We begin with the target, a TPR repeat-containing protein from Desulfatibacillum aliphaticivorans, or possibly one domain of it: MLGKFDQAEPLYKRAMQITEKTYGRNNPNTANVLFNTGLLCYSRKEYKKAVELVAEATDIMEKTLGADHPETIRYKDNLKNLRKMMD

And here is the starting binder, an antibody Fv: VH: QVQLVQSGAEVKKPGSSVKVSCKASGGTFSNYKISWVRQAPGQGLEWMGGILPKFRATNYAQKFQGRVTITADESTSTAYMELSSLRSEDTAVYYCARLRGGLDDLLGYFTASFGIWGQGTTVTVSS VL: QSALTQPASVSASPGQSITISCTGTSSDVVFFDYASWYQQHPGKAPKLLIFDVSKRPSGVSHRFSGSKSGNTASLTISGLQAEDEADYYCASADSEFRGVFGTGTKVTVL

Predicted complex (target, then binder):
Amino acid sequence: MLGKFDQAEPLYKRAMQITEKTYGRNNPNTANVLFNTGLLCYSRKEYKKAVELVAEATDIMEKTLGADHPETIRYKDNLKNLRKMMD
Amino acid sequence: QVQLVQSGAEVKKPGSSVKVSCKASGGTFSNYKISWVRQAPGQGLEWMGGILPKFRATNYAQKFQGRVTITADESTSTAYMELSSLRSEDTAVYYCARLRGGLDDLLGYFTASFGIWGQGTTVTVSS
Amino acid sequence: QSALTQPASVSASPGQSITISCTGTSSDVVFFDYASWYQQHPGKAPKLLIFDVSKRPSGVSHRFSGSKSGNTASLTISGLQAEDEADYYCASADSEFRGVFGTGTKVTVL
């Protein structure tokens, strides 16, 4: 398990580099990569970093698709749940 | 052993919707991404989208964005794929598949390694 | 563009070895070091043969092996048998964690 997490991190950094270069920072595709990177952090019990990444992803979704968009609402729900786990 | 059992064959008219179910048994559900893959007659495999039930986190192929909705019910260990505005080109066998790894194996979660497949659901769209 | 390129067909006689290629571009395939291969007989669901380029799930014959060089993954079937006649697909994921399948290869045992 530990070795698999270490192997995964460089791949997610590479995916983020490619996605940001392709679509720019303010794009739902970029938000998706940030969200999935947050899930990686969650699985490593890095809850503060997970919240930071999912919060950034949610902000991008609000600015691009709007607060009432179903995907934005789903990101907000996940962010709320992650914040509870920090308590 | 984990098994995926899908709902039965459907015959639909153009313009309607179809909702296919995929029930997981014999193992954990919420931590494993369930994907939907279709195959038109004589054609190859086409990934449509997937869901991680624990976070209700979805991802869709660009081709199907706006027409496909993938959901999951943790209480019944069942994933659903709904495809709307059906056309004759949507005639295909629709498979659900579970990734080999879940949240506790992130390499398996974030790669396309489909270890377990449902039996397929034939959807025929004809006028 | 979003598909991984495979030869349309490959054929050989029983006992021979064949190799199926699967080629992507760097922009379409971020996780190609984790490519997988599937066997599909007519009317059946696909079956996972190889994951992470070269690893076999329990129960898969050692006659199936995988490798990678650059942006090309390869599946080798040694000691070809009649039941190996099927369609074969590679798969990977793009930078947004979307699944990407190869175009498929029909293997014919002569």

The site was largely helical. Heavy CDR-H2 lay against target Phe35, Leu39, Tyr42, Asn78 and Leu82, while CDR-H3 reached from target Lys4 and Phe5 across to Leu40 and Ser43. The light chain covered target Leu11, Tyr12, Ala15 and Ile18, along with a polar corner around Tyr23 and Asn29.

I'll label binder residues heavy or light, and number each chain sequentially. All the structures were computed, and every effect on binding was a judgment from a model's assessment of the interface, with nothing measured.

## Variant 1

The first edit, light D33N, was predicted to diminish binding sharply. This CDR-L1 aspartate had no lasting contact with the target, yet with asparagine the antibody could not be placed reliably. The contacts didn't explain why.

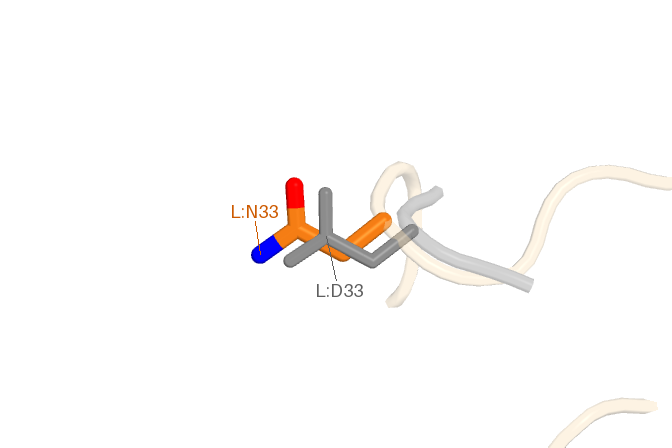
Light D33N, with no target residue near enough to draw; close-ups show old side chains in gray, new ones in orange and target residues in blue. Only one of the repeated predictions is pictured each time, with dashes for its possible hydrogen bonds; the text follows the consensus of the predictions, so the two can differ.

## Variant 2

Heavy L106R was predicted to be harmless, though no help. The CDR-H3 leucine had rested against target Phe5, Leu40 and Ser43. Arginine kept Phe5 and Leu40 and reached target Arg44, where repulsion between like charges may have offset the added packing. The starting sequence remained the working design.

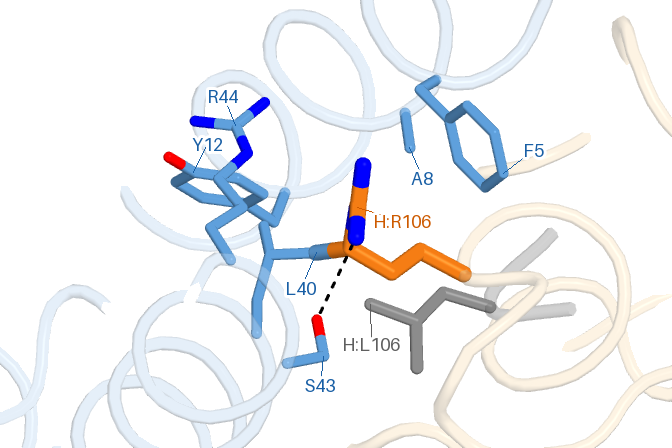
Heavy L106R beside target Phe5, Leu40, Ser43 and Arg44.

## Variant 3

With heavy F55N/Y109R and light F97S, computed binding went down steeply. Heavy Phe55 had nestled among target Leu39, Tyr42, Asn78 and Leu82, and light Phe97 against target Tyr12, Val33 and Asn36, while heavy Tyr109 only grazed the surface. No dependable pose emerged. Replacing well-packed rings with small polar groups was a plausible cause, though the edits weren't separated.

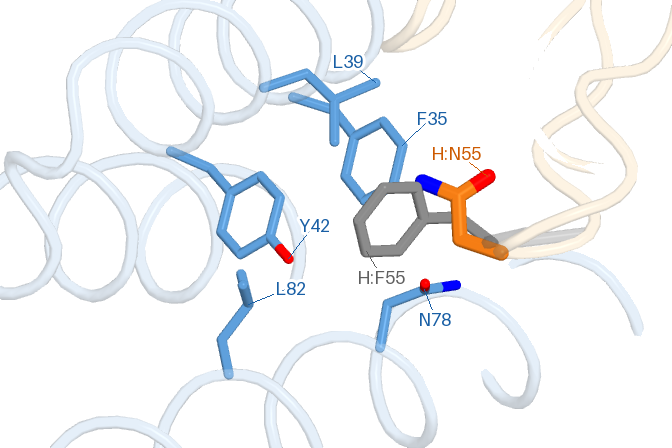
Heavy F55N, overlaid on the earlier pose, among target Leu39, Tyr42, Asn78 and Leu82.

## Variant 4

Next came heavy R56E/A57T with light S95N/F97Y, a far poorer predicted binder. Heavy Arg56 had brushed target Arg74, heavy Ala57 had touched target Phe35, and light Ser95 had sat against target Ala15 and Ile18. The edits reversed a charge and put larger, polar groups at packed positions, including light 97. With the new pose uncertain, we can't single out a culprit.

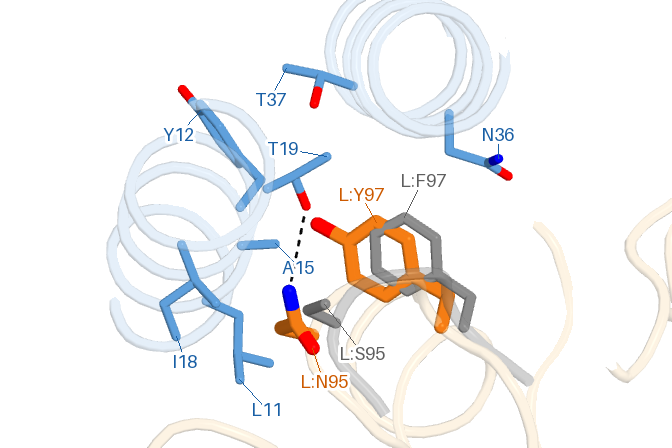
Light S95N/F97Y near target Tyr12, Ala15, Ile18 and Asn36.

## Variant 5

Heavy F55V/R56I/F110M with light R98S was expected to hurt badly. Gone were the heavy Phe55 ring, the heavy Phe110 ring that had met target Tyr12, Asn36 and Leu39, and the light arginine that hydrogen-bonded to target Asn29. Any of these losses could have contributed, and no trustworthy complex was found.

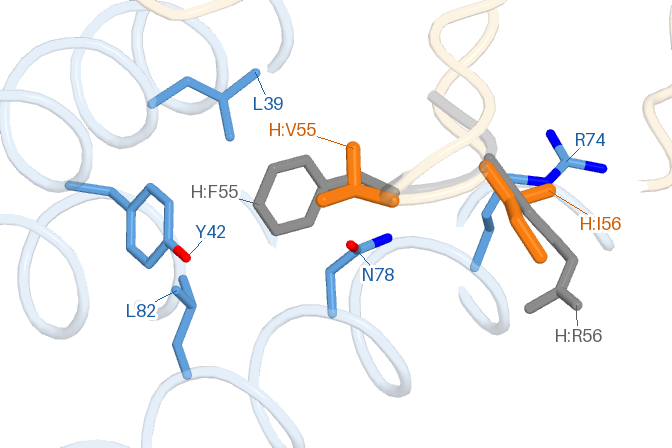
Heavy F55V/R56I, overlaid on the earlier pose, with target Leu39, Tyr42 and Arg74.

## Variant 6

Heavy L107D left computed binding about level. Leucine had contacted target Lys4, Gln7 and Ala8, whereas aspartate kept only Lys4. Apparently this CDR-H3 position didn't need a hydrophobic side chain. The edit wasn't kept.

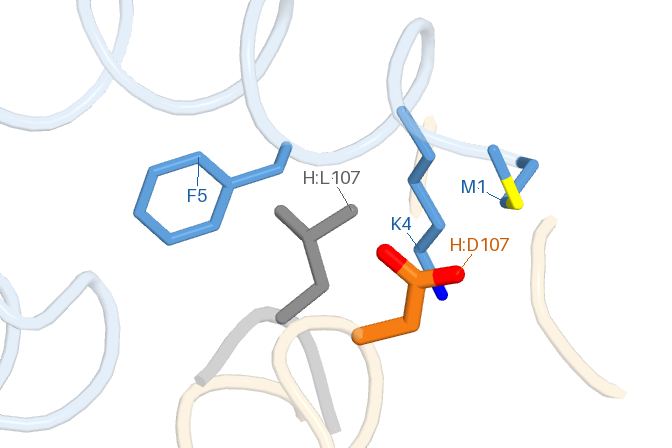
Heavy L107D near target Met1, Lys4 and Phe5, with the old binder overlaid on the new pose.

## Variant 7

Heavy L106S was predicted to boost binding, and it entered the working design. Notice that serine gave up leucine's packing and merely skimmed target Phe5, Leu40, Arg44 and their neighbors. The hydrogen bond from heavy Thr58 to target Glu71 disappeared too. Contacts alone didn't account for the gain; perhaps a small residue let the loop settle more easily than leucine or arginine did.

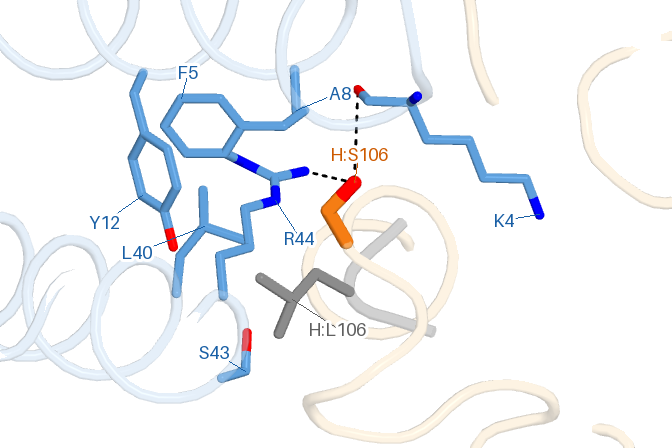
Heavy L106S with target Lys4, Phe5, Leu40 and Arg44.

## Variant 8

With light E96Q, computed binding went up, and the edit was carried forward. The CDR-L3 glutamate had hydrogen-bonded to target Tyr23. Glutamine bonded instead to target Thr19, Asn32 and the backbone of Asn29. An amide can donate hydrogen bonds as well as accept them, which probably suited this polar, uncharged corner.

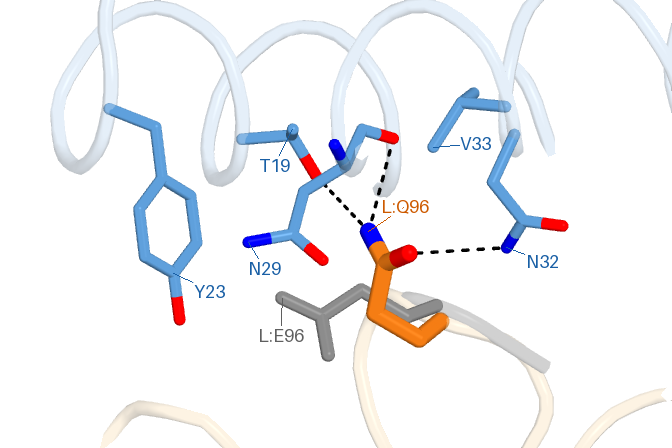
Light E96Q among target Thr19, Tyr23, Asn29 and Asn32.

## Variant 9

Heavy A57F/L107R/Y109F with light S95A gave a better predicted binder, which became the working design. Heavy Phe57 kept the contact with target Phe35 and added Tyr75. Heavy Phe109 pressed against target Leu39, which tyrosine had only grazed, and heavy Arg107 traded target Gln7 for Lys4. Light Ala95 met target Ala15 as well as Ile18. Better hydrophobic packing was a reasonable explanation, but the credit belonged to the whole set.

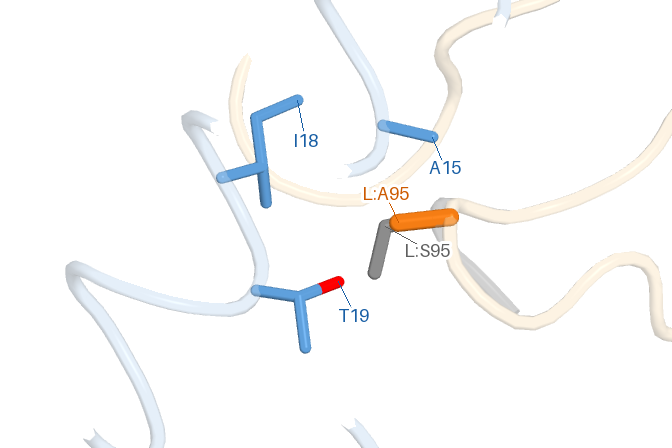
Light S95A beside target Ala15, Ile18 and Thr19.

## Variant 10

Heavy N59F/R107Y with light F97W was predicted to be very harmful. Yet light Trp97 retained the old ring's partners and added target Ala15, heavy Tyr107 added target Gln7, and heavy 59 still hardly reached the target. So more contact didn't mean better predicted binding. The bulkier rings may have fitted awkwardly, though the contacts didn't show that.

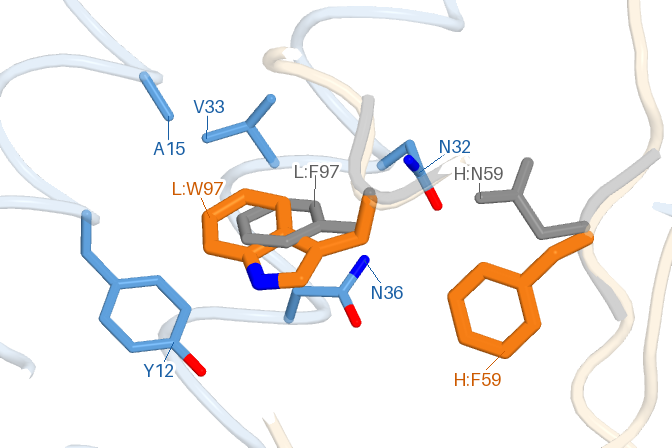
Light F97W and heavy N59F with target Tyr12, Ala15, Asn32 and Asn36.

## Variant 11

After heavy K33A/F57A/L103F and light Q96E, computed binding went far down. Heavy Ala57 lost the packing against target Phe35 and Tyr75, and light Glu96 switched its side-chain hydrogen bond from target Thr19 back to Tyr23. Heavy 103 moved from target Tyr42 to Leu39 and Ser43, while heavy 33 stayed out of contact. Undoing the helpful glutamine probably contributed.

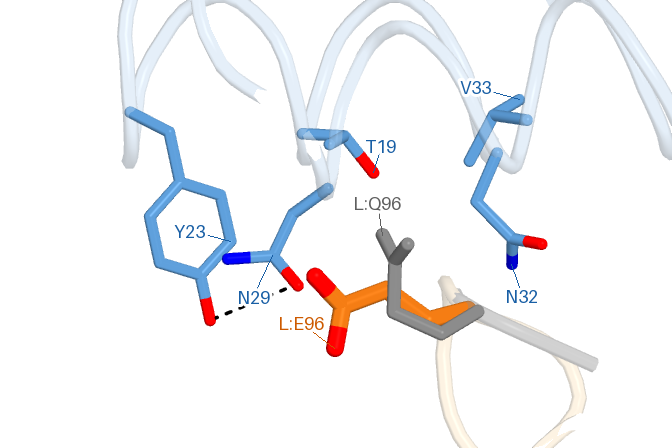
Light Q96E among target Thr19, Tyr23, Asn29 and Asn32.

## Variant 12

Heavy S106L with light K55E/F97G was expected to hurt. Glycine at light 97 abandoned target Tyr12, Val33 and Asn36. The pose shifted, and heavy 106 moved from target Phe5 to Tyr12, Leu39 and Leu40. Light 55 had no stable contact either way. Both the missing ring and the restored leucine were suspects.

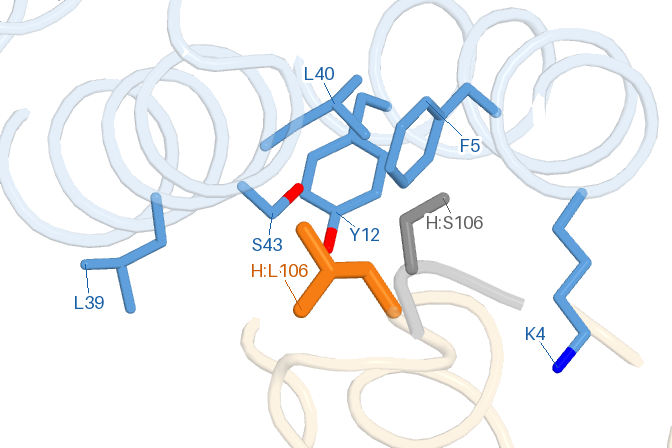
Heavy S106L near target Phe5, Tyr12, Leu39 and Leu40.

## Variant 13

Light Q96D, on its own, was predicted to diminish binding greatly. Aspartate still hydrogen-bonded to target Thr19 and lay against Asn29, and its backbone bonded to target Asn32, so lost contacts weren't the explanation. Taken with the glutamate result, this suggested that the corner disfavored negative charge, perhaps because a carboxylate is costly to strip of water.

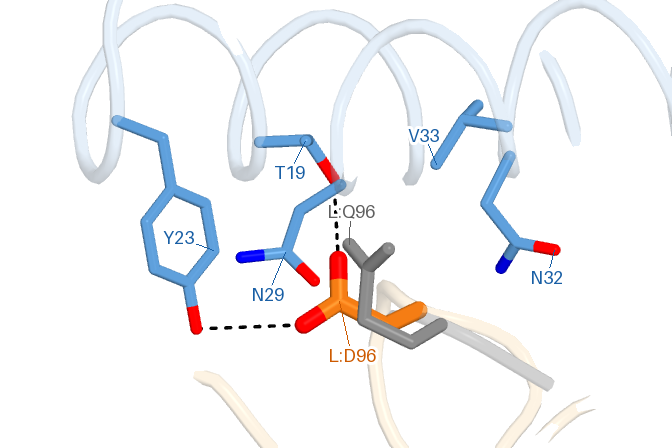
Light Q96D with target Thr19, Asn29 and Asn32.

## Variant 14

Light F31M made a poorer predicted binder. Both side chains reached from CDR-L1 to target Leu11, so the contacts gave no clear reason. A rigid, flat ring may have covered that surface better than flexible methionine.

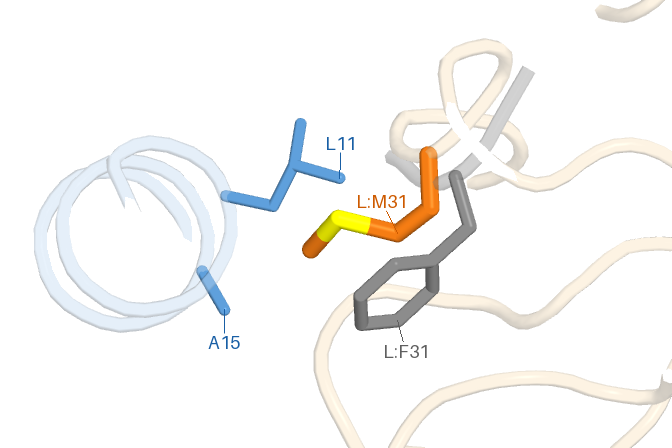
Light F31M beside target Leu11 and Ala15.

## Variant 15

Heavy F55Y with light V30A/F31Y was predicted to be severely harmful. Heavy Tyr55 held on to target Leu39 and Tyr42 but lost Phe35 and Asn78, including the backbone hydrogen bond. Light Ala30 let go of target Arg14 and Ile18, and light Tyr31 of target Leu11. Added hydroxyls and a trimmed valine look conservative, yet together they loosened the modelled packing of both chains.

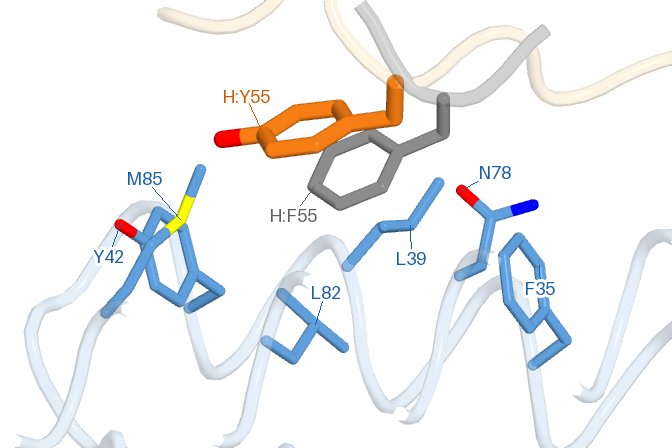
Heavy F55Y among target Phe35, Leu39, Tyr42 and Asn78.

## Variant 16

Heavy K33H/L99N/G102S was expected to help, and all three edits joined the working design. None of these CDR-H1 and CDR-H3 positions touched the target consistently, before or after. Elsewhere, heavy Asp105 gained a backbone hydrogen bond to target Ser43 and heavy Phe109 met target Asn36, while heavy Leu52 left target Leu39. The effect may have been indirect, through the shape of CDR-H3.

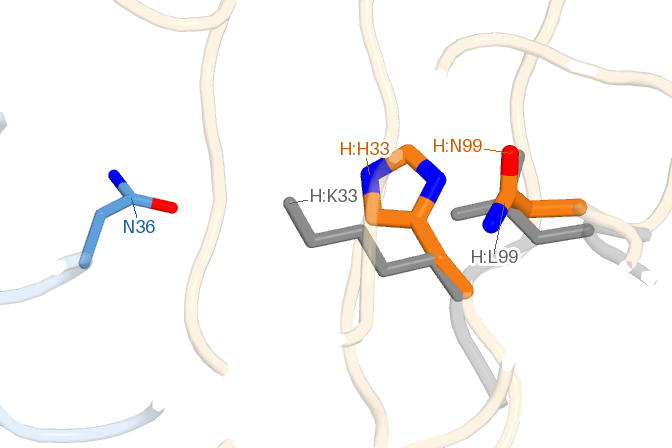
Heavy K33H/L99N with target Asn36.

## Variant 17

With heavy F55Q and light F31I/D33V, computed binding went down a long way. Heavy Gln55 retained only target Tyr42, and light Ile31 lost target Leu11, Tyr12 and Ala15. Light Val33 picked up target Leu11, and heavy Asn59 hydrogen-bonded to target Asn32, but these gains apparently couldn't replace the rings.

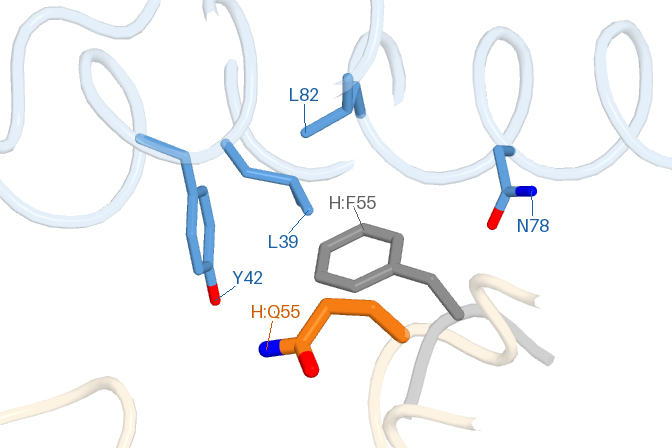
Heavy F55Q among target Leu39, Tyr42, Asn78 and Leu82.

## The final design

The best design was variant 16, a far better predicted binder than the start. It carried heavy K33H/A57F/L99N/G102S/L106S/L107R/Y109F and light S95A/E96Q.

Here is its sequence: VH: QVQLVQSGAEVKKPGSSVKVSCKASGGTFSNYHISWVRQAPGQGLEWMGGILPKFRFTNYAQKFQGRVTITADESTSTAYMELSSLRSEDTAVYYCARNRGSLDDSRGFFTASFGIWGQGTTVTVSS VL: QSALTQPASVSASPGQSITISCTGTSSDVVFFDYASWYQQHPGKAPKLLIFDVSKRPSGVSHRFSGSKSGNTASLTISGLQAEDEADYYCASADAQFRGVFGTGTKVTVL

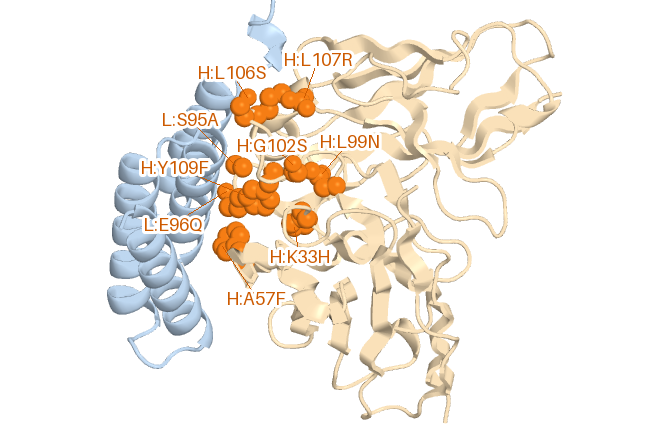
The whole final complex, with the target pale blue, the binder pale orange and side chains changed from the start as orange spheres.

So what did this target want? The predictions favored phenylalanines on its hydrophobic patches: heavy 55 against target Leu39, Tyr42 and Leu82, light 97 against target Tyr12 and Val33, and light 31 against target Leu11. Every variant replacing one of them fared worse, even with another aromatic, though only light 31 was tested alone. Heavy Phe57, heavy Phe109 and light Ala95 extended that packing as part of a favorable set.

Single edits favored a neutral glutamine at light 96, facing target Thr19 and Asn29, and a small serine at heavy 106, while heavy 107 accepted varied chemistry. The predictions argued against an acid at light 96, against disturbing the key phenylalanines, and against replacing light Asp33, which mattered despite scarcely meeting the target.